The target is a DUF2283 domain-containing protein from Microcystis.

Target sequence: MKIDYDRAANAAYIRRFEGKVIDSEEVAPGIVYDYDETDRIVGIEILAVKQRTAEQFKNIDFLLEESEKQEIRQWFGKLILNC

Starting binder, a 94-residue minibinder: QRLFEELEEDEEGRELKERFIFEVARAIMRAKREGEERGRDVLREFLEEIREEFEKSPYGDVFSELFPRIAVFLEESASMEEFVERVAEFIERQ

This is the structural model for those sequences.
Amino acid sequence: MKIDYDRAANAAYIRRFEGKVIDSEEVAPGIVYDYDETDRIVGIEILAVKQRTAEQFKNIDFLLEESEKQEIRQWFGKLILNC
Amino acid sequence: QRLFEELEEDEEGRELKERFIFEVARAIMRAKREGEERGRDVLREFLEEIREEFEKSPYGDVFSELFPRIAVFLEESASMEEFVERVAEFIERQ
């Protein structure tokens, strides 16, 4: 799993699998799931990153494996410490 | 230069502003995944795709001024990084 963050765009992309995105669904304001032809979530778009608190981010119930959720939370924790 | 002031007059305008900022950020992030050459084409197509929705809104006159400005940034910038910085600065000033 790879997390790309663009500070100027204020957005992150979480890539889970290589694959062509054929459909997307915004499941919460600024949280978008990208799907492939097999209905796997291949990536997640996170918008308005700077406006999110640690508590708000922790409360996002990602439809992901627990190890993946932990990795995302660690990434965000490092991001806010380095701001 | 104060295009967002009209959007902040009521709740519908503020929602459209937020949605616009989200869609531009989505377009940038999608384009970056495709690389510099193809990313510019993807960005151009994505912006054209969303443009109709915003221009049909009650604030269509505002968006008809906003989208050409972003298109100029896209054509004038030497890199995707420069484009993103110019757009981010422009949005912050509005």

Every structure and binding outcome here came from computer prediction, and none was measured.

## Mutant 1: R19Y/M29K

Both mutations fell in the binder's second helix. Arg19 formed a salt bridge with the target's Glu26, while Met29 rested against the target's Asp6, Ala11 and Ala12.

With R19Y/M29K, the binder was predicted to bind far more loosely than the starting design, and it had no reliable docked position. Tyrosine cannot make the salt bridge, and lysine may have put a charge where a greasy side chain fitted better. Either could explain the loss.

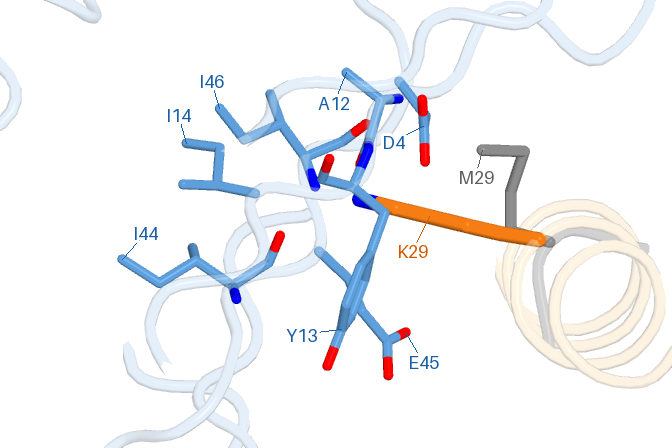
M29K laid onto the earlier design's pose near the target's Ala12, Tyr13 and Glu45, with the old side chain gray, the new one orange and target residues blue. In every panel, a dashed line is a polar contact in that particular model; the text goes by what most predictions agree on, which may be fewer bonds.

## Mutant 2: I21L/F22E

In the same helix, Ile21 had no lasting contact with the target. Its neighbor Phe22 lay against a patch formed by the target's Pro29, Gly30, Leu47 and Ala48.

The binder bearing I21L/F22E was expected to engage the target far less tightly than the starting design. Its placement became uncertain. The likelier cause was F22E, which offered a charged carboxylate to a nonpolar surface, though it was not tested alone.

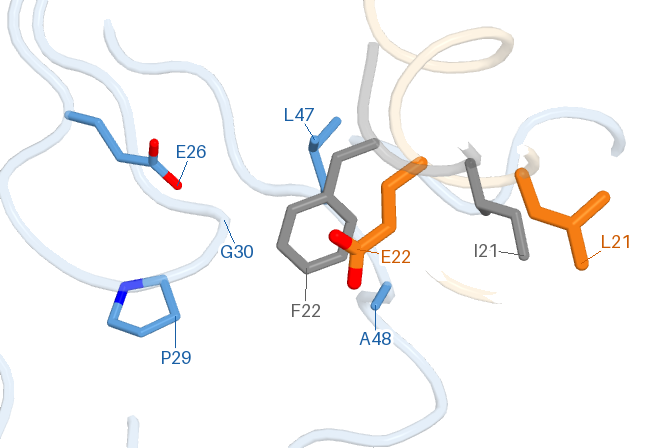
I21L/F22E with the target's Glu26, Pro29, Gly30, Leu47 and Ala48.

## Mutant 3: E8D/E18R

The binder's Glu8 sat in its first helix and Glu18 in its second. Neither touched the target consistently.

After E8D/E18R, the modelled binder held on more tightly than the starting design, and both mutations were carried forward. Asp8 and Arg18 made no steady target contacts either, so the contacts did not explain the gain.

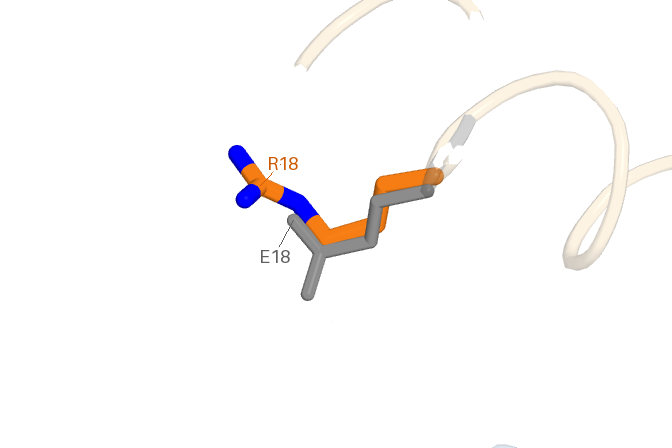
E18R, with no target residue close enough to be drawn.

## Mutant 4: F22E/K32H/R33F

Along with Phe22 on the nonpolar patch, this mutant changed two residues farther along the second helix. Lys32 leaned against the target's Asp6 and formed a salt bridge with it, and Arg33 lay against the target's Tyr13.

F22E/K32H/R33F came out far behind the best design so far in the prediction, with no dependable binding arrangement. Histidine is shorter than lysine and mostly uncharged, so it probably served Asp6 poorly, but all three mutations were suspects.

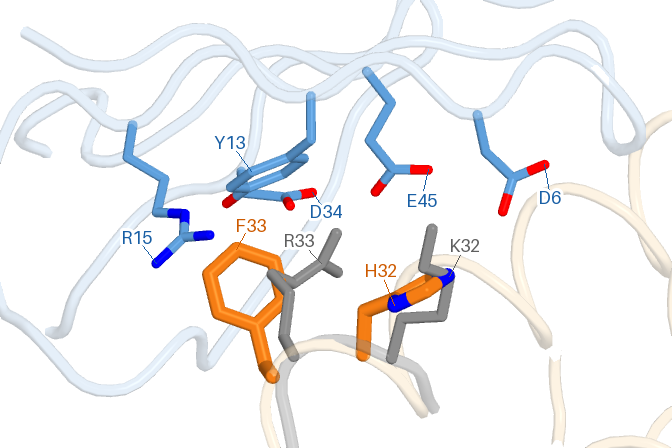
K32H and R33F laid onto the earlier design's pose, with the target's Asp6, Tyr13, Arg15, Asp34 and Glu45.

## Mutant 5: K32S/R33W

Here the binder's Lys32, partner of the target's Asp6, became a small serine. Arg33, beside the target's Tyr13, became tryptophan.

With these mutations in place, computed binding was far looser than for the best design so far, and the docking was unreliable. Serine cannot form a salt bridge, and a rigid indole may not have fitted the space used by a flexible arginine.

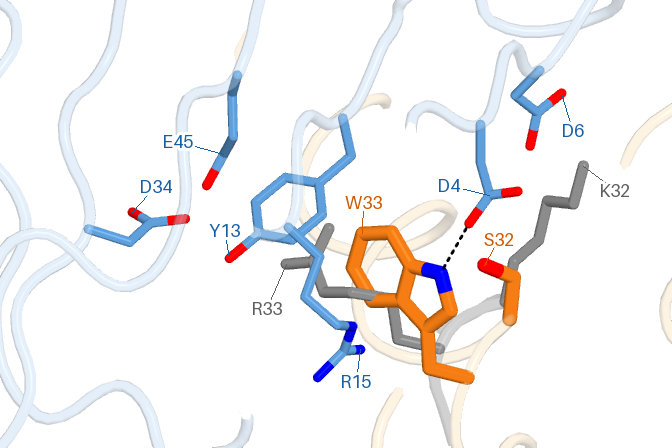
K32S/R33W with the target's Asp4, Asp6, Tyr13, Arg15, Asp34 and Glu45.

## Mutant 6: R26K/R33L

Arg26, midway along the binder's second helix, lay across the target's Val32 and Leu47 and made a salt bridge with its Glu45. Arg33 still touched the target's Tyr13.

The R26K/R33L binder was predicted to engage far less tightly than the best design so far. No trustworthy complex emerged. Lysine kept the charge but lacked arginine's reach and flat guanidinium group, while branched leucine may have suited Tyr13 poorly. The two effects could not be separated.

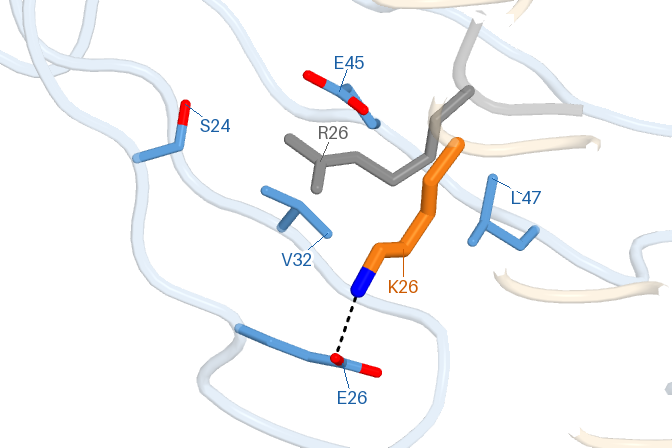
R26K with the target's Ser24, Glu26, Val32, Glu45 and Leu47.

## Mutant 7: R19A/F22L/A88G

Three binder side chains shrank: Arg19, paired with the target's Glu26; Phe22, on the patch around the target's Leu47; and Ala88 in the fifth helix, which touched the target's Ala8.

After R19A/F22L/A88G, the predicted hold was far looser than that of the best design so far, and the binder's position was uncertain. Losing a salt bridge and nonpolar surface together was a plausible cause. Glycine could also have weakened the helix.

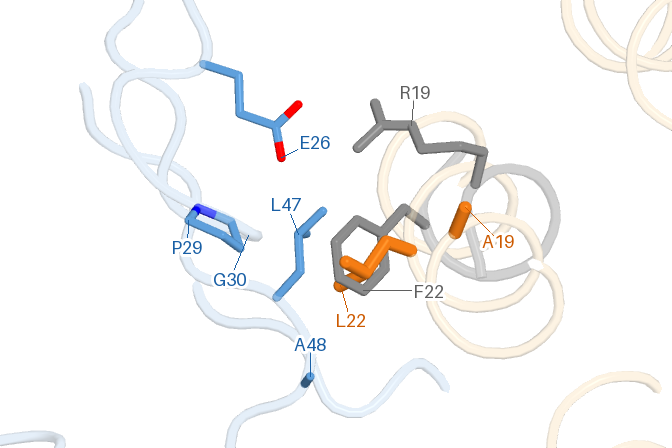
R19A and F22L with the target's Glu26, Pro29, Gly30, Leu47 and Ala48.

## Mutant 8: F22N/R26I

The binder's Phe22 and Arg26 sat one helical turn apart, and both touched the target's Leu47. Arg26 also paired with the target's Glu45.

The prediction put F22N/R26I far behind the best design so far, without a convincing docked structure. Small, polar asparagine probably covered the nonpolar patch poorly, and isoleucine had no charge to offer Glu45.

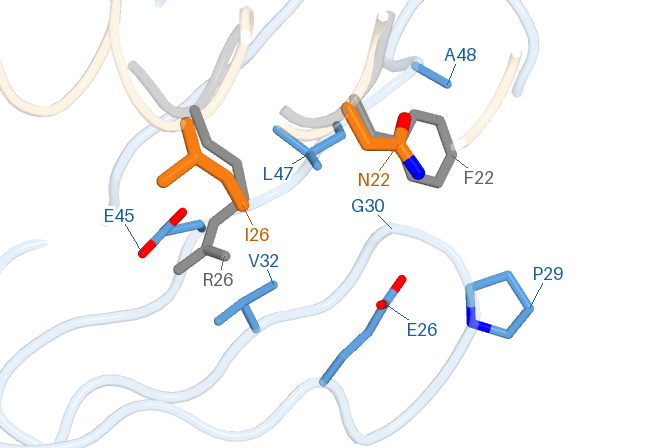
F22N/R26I laid onto the earlier design's pose, with the target's Pro29, Gly30, Val32, Glu45, Leu47 and Ala48.

## Mutant 9: K32R/R33Y

This mutant swapped the binder's Lys32, at the target's Asp6, for another positive residue. It also replaced Arg33, at the target's Tyr13, with tyrosine.

Once K32R/R33Y was introduced, modelled binding was far looser than for the best design so far, and no placement could be trusted. Keeping the charge at position 32 was not enough. Every aromatic tried at 33 had fared badly, hinting at a shape mismatch, but each had come with a change at 32.

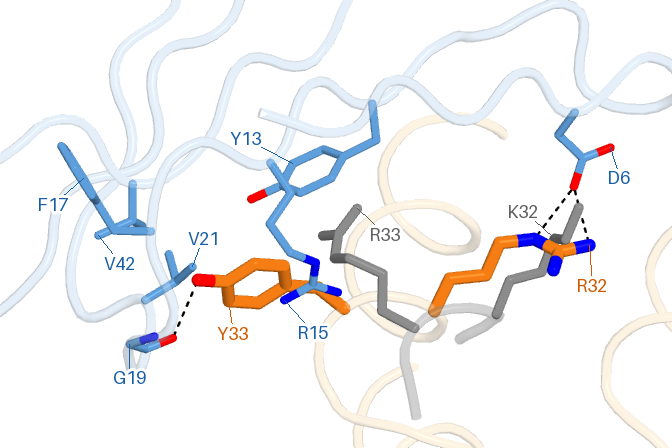
K32R/R33Y with the target's Asp6, Tyr13, Arg15, Phe17 and Val21.

## Mutant 10: L16A/V84S

Leu16, in the binder's second helix, had no regular target contact. Val84, in the fifth helix, nestled against Ala8 and Ala9 in a target loop.

The binder bearing L16A/V84S was predicted to engage more tightly than the best design so far, and both mutations were kept. Ser84 made hydrogen bonds to the target's Asp6 and to the backbone of its Ala9, while Ala16 made no steady contact. The hydroxyl probably satisfied polar groups that valine could not, although L16A may also have contributed.

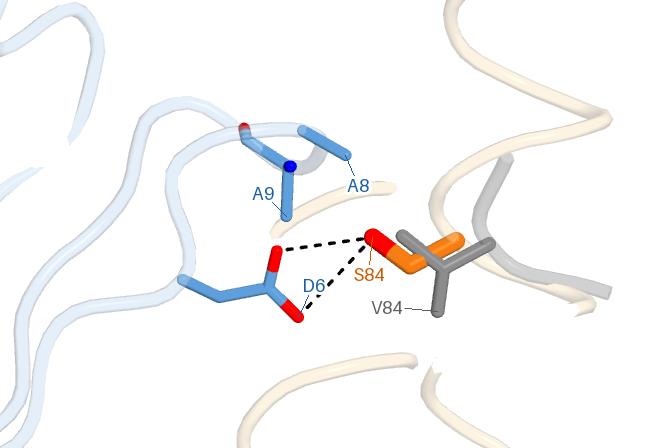
V84S with the target's Asp6, Ala8 and Ala9.

## Mutant 11: F22A/R26F/A88V

The binder's Phe22 now covered the target's Gly30, Leu47 and Ala48. Arg26 still spanned the target's Val32, Leu47 and Glu45, and Ala88 met the target's Ala8.

After F22A/R26F/A88V, the computed grip was far looser than that of the best design so far, and the complex was poorly defined. A new ring at 26 apparently could not replace the one lost at 22, and it cost the salt bridge to Glu45. Valine may also have crowded the target's loop.

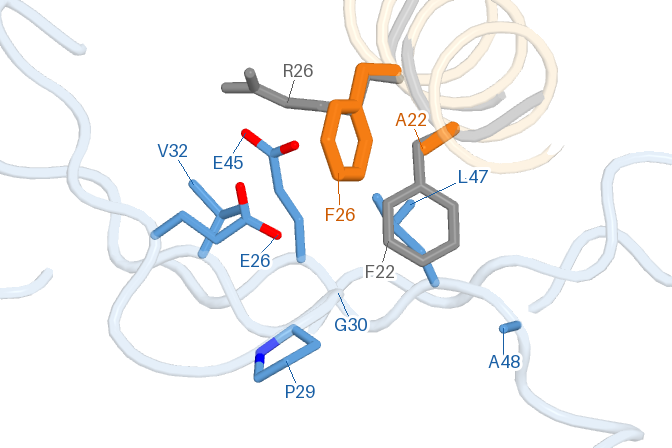
F22A and R26F laid onto the earlier design's pose, with the target's Gly30, Val32, Glu45, Leu47 and Ala48.

## Mutant 12: R30L/K32Q/S84P

Arg30, in the binder's second helix, only grazed the target's Ser24 and Glu45. Lys32 and Ser84 both engaged the target's Asp6, and Ser84 also bonded to the backbone of the target's Ala9.

R30L/K32Q/S84P was predicted to land far behind the best design so far, with no reliable docking. Glutamine lacks lysine's charge and proline cannot donate a hydrogen bond, so weakened support for Asp6 was a likely reason. Losing the charge at 30 may have added to it.

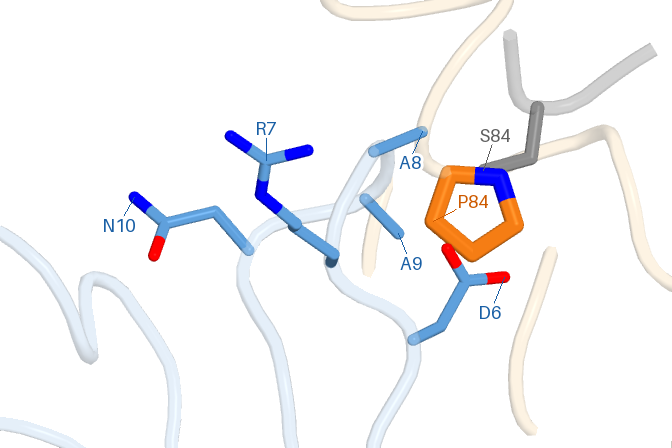
S84P laid onto the earlier design's pose, with the target's Asp6, Arg7, Ala8, Ala9 and Asn10.

## Mutant 13: F22E/A25G

The binder's Phe22 lay on the target's Gly30, Leu47 and Ala48. One turn along, Ala25 brushed the target's Ala9, Ala11 and Leu47.

With F22E/A25G, the binder was expected to bind more loosely than the best design so far. Unlike the earlier F22E mutants, it kept a defined position. Glu22 still touched Gly30 and Leu47 but sat near the like charge of the target's Glu26, and Gly25 only skimmed Ala9.

Other contacts shifted too. The binder's Ile21 picked up the target's Ala48 and Gln51, Met29 traded the target's Asp6 and Ala12 for Glu45, and Ser84 lost its bond to Asp6. Charge repulsion and thinner packing plausibly unsettled the interface.

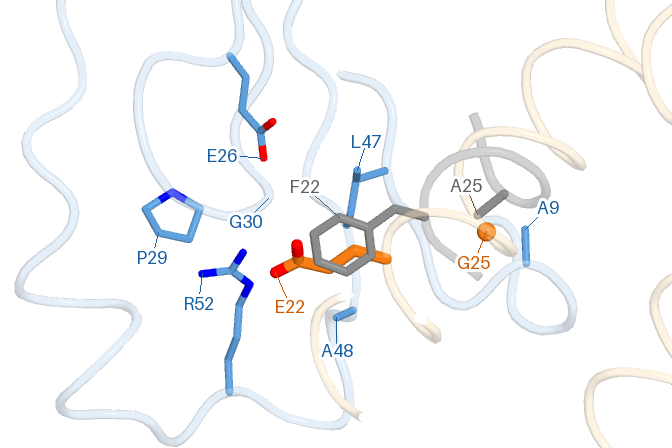
F22E/A25G with the target's Ala9, Glu26, Gly30, Leu47 and Ala48.

## Mutant 14: R33K/E85D/A88M

At this stage the binder's Arg33 touched the target's Tyr13 and formed a salt bridge with its Asp34. In the fifth helix, Glu85 grazed the target's Ala8, and Ala88 sat against it.

The R33K/E85D/A88M binder was modelled as engaging far less tightly than the best design so far. Lys33 kept contact with Tyr13 and hydrogen-bonded to it, but did not pair with Asp34. Asp85 still only grazed Ala8. Met88 reached the target's Ala8 and Ala9, while the binder's Ser84 lost its bond to the Ala9 backbone. The bulky methionine may have pushed that loop away, though no mutant isolated it.

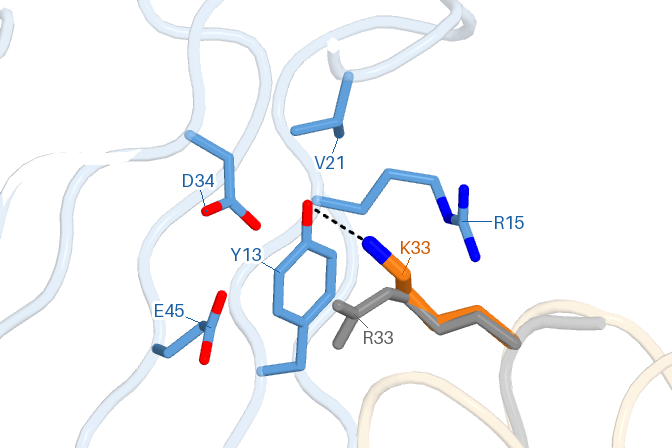
R33K with the target's Tyr13, Arg15, Val21, Asp34 and Glu45.

## Mutant 15: F22W/R33M/E85A

This mutant revisited three binder residues: Phe22 on the target's nonpolar patch, Arg33 at the target's Tyr13 and Asp34, and Glu85 at the edge of the target's Ala8.

After F22W/R33M/E85A, the binder was predicted to hold on more tightly than the best design so far, and all three mutations were carried forward. Trp22 covered the target's Pro29 as well as Gly30, Leu47 and Ala48. Met33 stayed against Tyr13, so the salt bridge to Asp34 appeared dispensable, and Ala85 still only brushed Ala8.

The binder's Arg26 also pressed closer to the target's Glu45, and Arg30 gained a salt bridge to Glu45 and contact with the target's Val21. The larger ring and this rearrangement were plausible contributors, but no single mutation could take the credit.

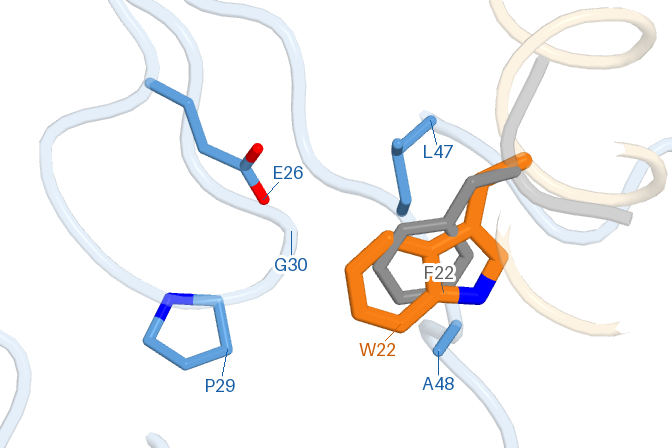
F22W with the target's Glu26, Pro29, Gly30, Leu47 and Ala48.

## Mutant 16: R30M/M33L

The binder's Arg30 now lay against the target's Val21 and paired with its Glu45. Met33 rested on the target's Tyr13.

In the prediction, R30M/M33L fell far behind the best design so far and had no dependable placement. Methionine at 30 could not keep the salt bridge, and leucine at 33 may have lacked the reach and flexibility to fit against Tyr13.

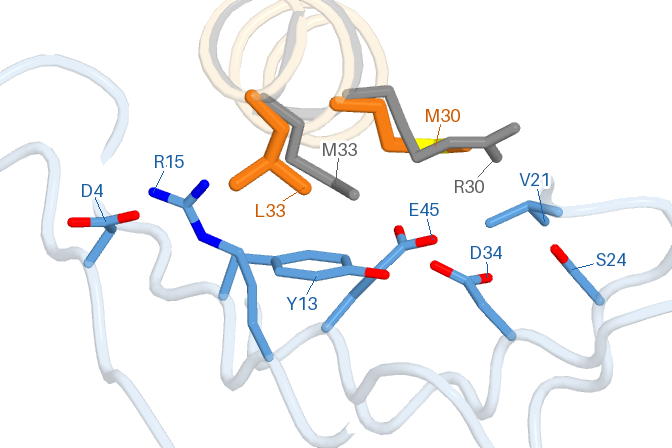
R30M/M33L laid onto the earlier design's pose, with the target's Tyr13, Val21, Ser24, Asp34 and Glu45.

## The final design

The best design overall was mutant 15, which differed from the start by E8D/L16A/E18R/F22W/R33M/V84S/E85A. It was predicted to bind far better than the starting design, with a confidently modelled interface.

Final sequence: QRLFEELDEDEEGREAKRRFIWEVARAIMRAKMEGEERGRDVLREFLEEIREEFEKSPYGDVFSELFPRIAVFLEESASMEEFSARVAEFIERQ

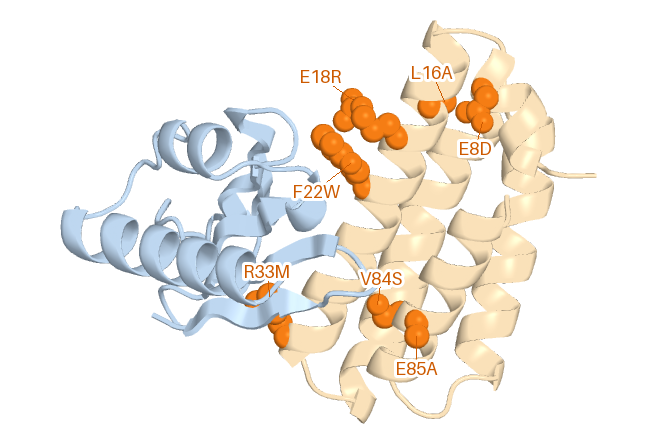
The whole final complex, with the target pale blue, the binder pale orange and side chains that differ from the start as orange spheres.

## What this target wants

The predictions favored an interface carried by the binder's second helix. Position 22 did best with a large aromatic over the target's Pro29, Gly30, Leu47 and Ala48. Methionine suited position 29, against the target's Asp6, Ala11 and Ala12, and position 33, against its Tyr13. Positive residues met the target's acids: Arg19 at Glu26, Arg26 and Arg30 at Glu45, and Lys32 at Asp6.

At the target's Ala8–Ala9 loop, the predictions favored small side chains: a hydrogen-bonding serine at binder position 84 and alanine at 25 and 88.

They disfavored designs with smaller or polar residues at 22, lysine at 29, aromatics, leucine or lysine at 33, proline at 84, or glycine or added bulk at 88. Designs replacing Arg19, Arg26, Arg30 or Lys32 also fared badly, even when the charge was kept. Because every mutant combined changes, these preferences are inferences from combinations.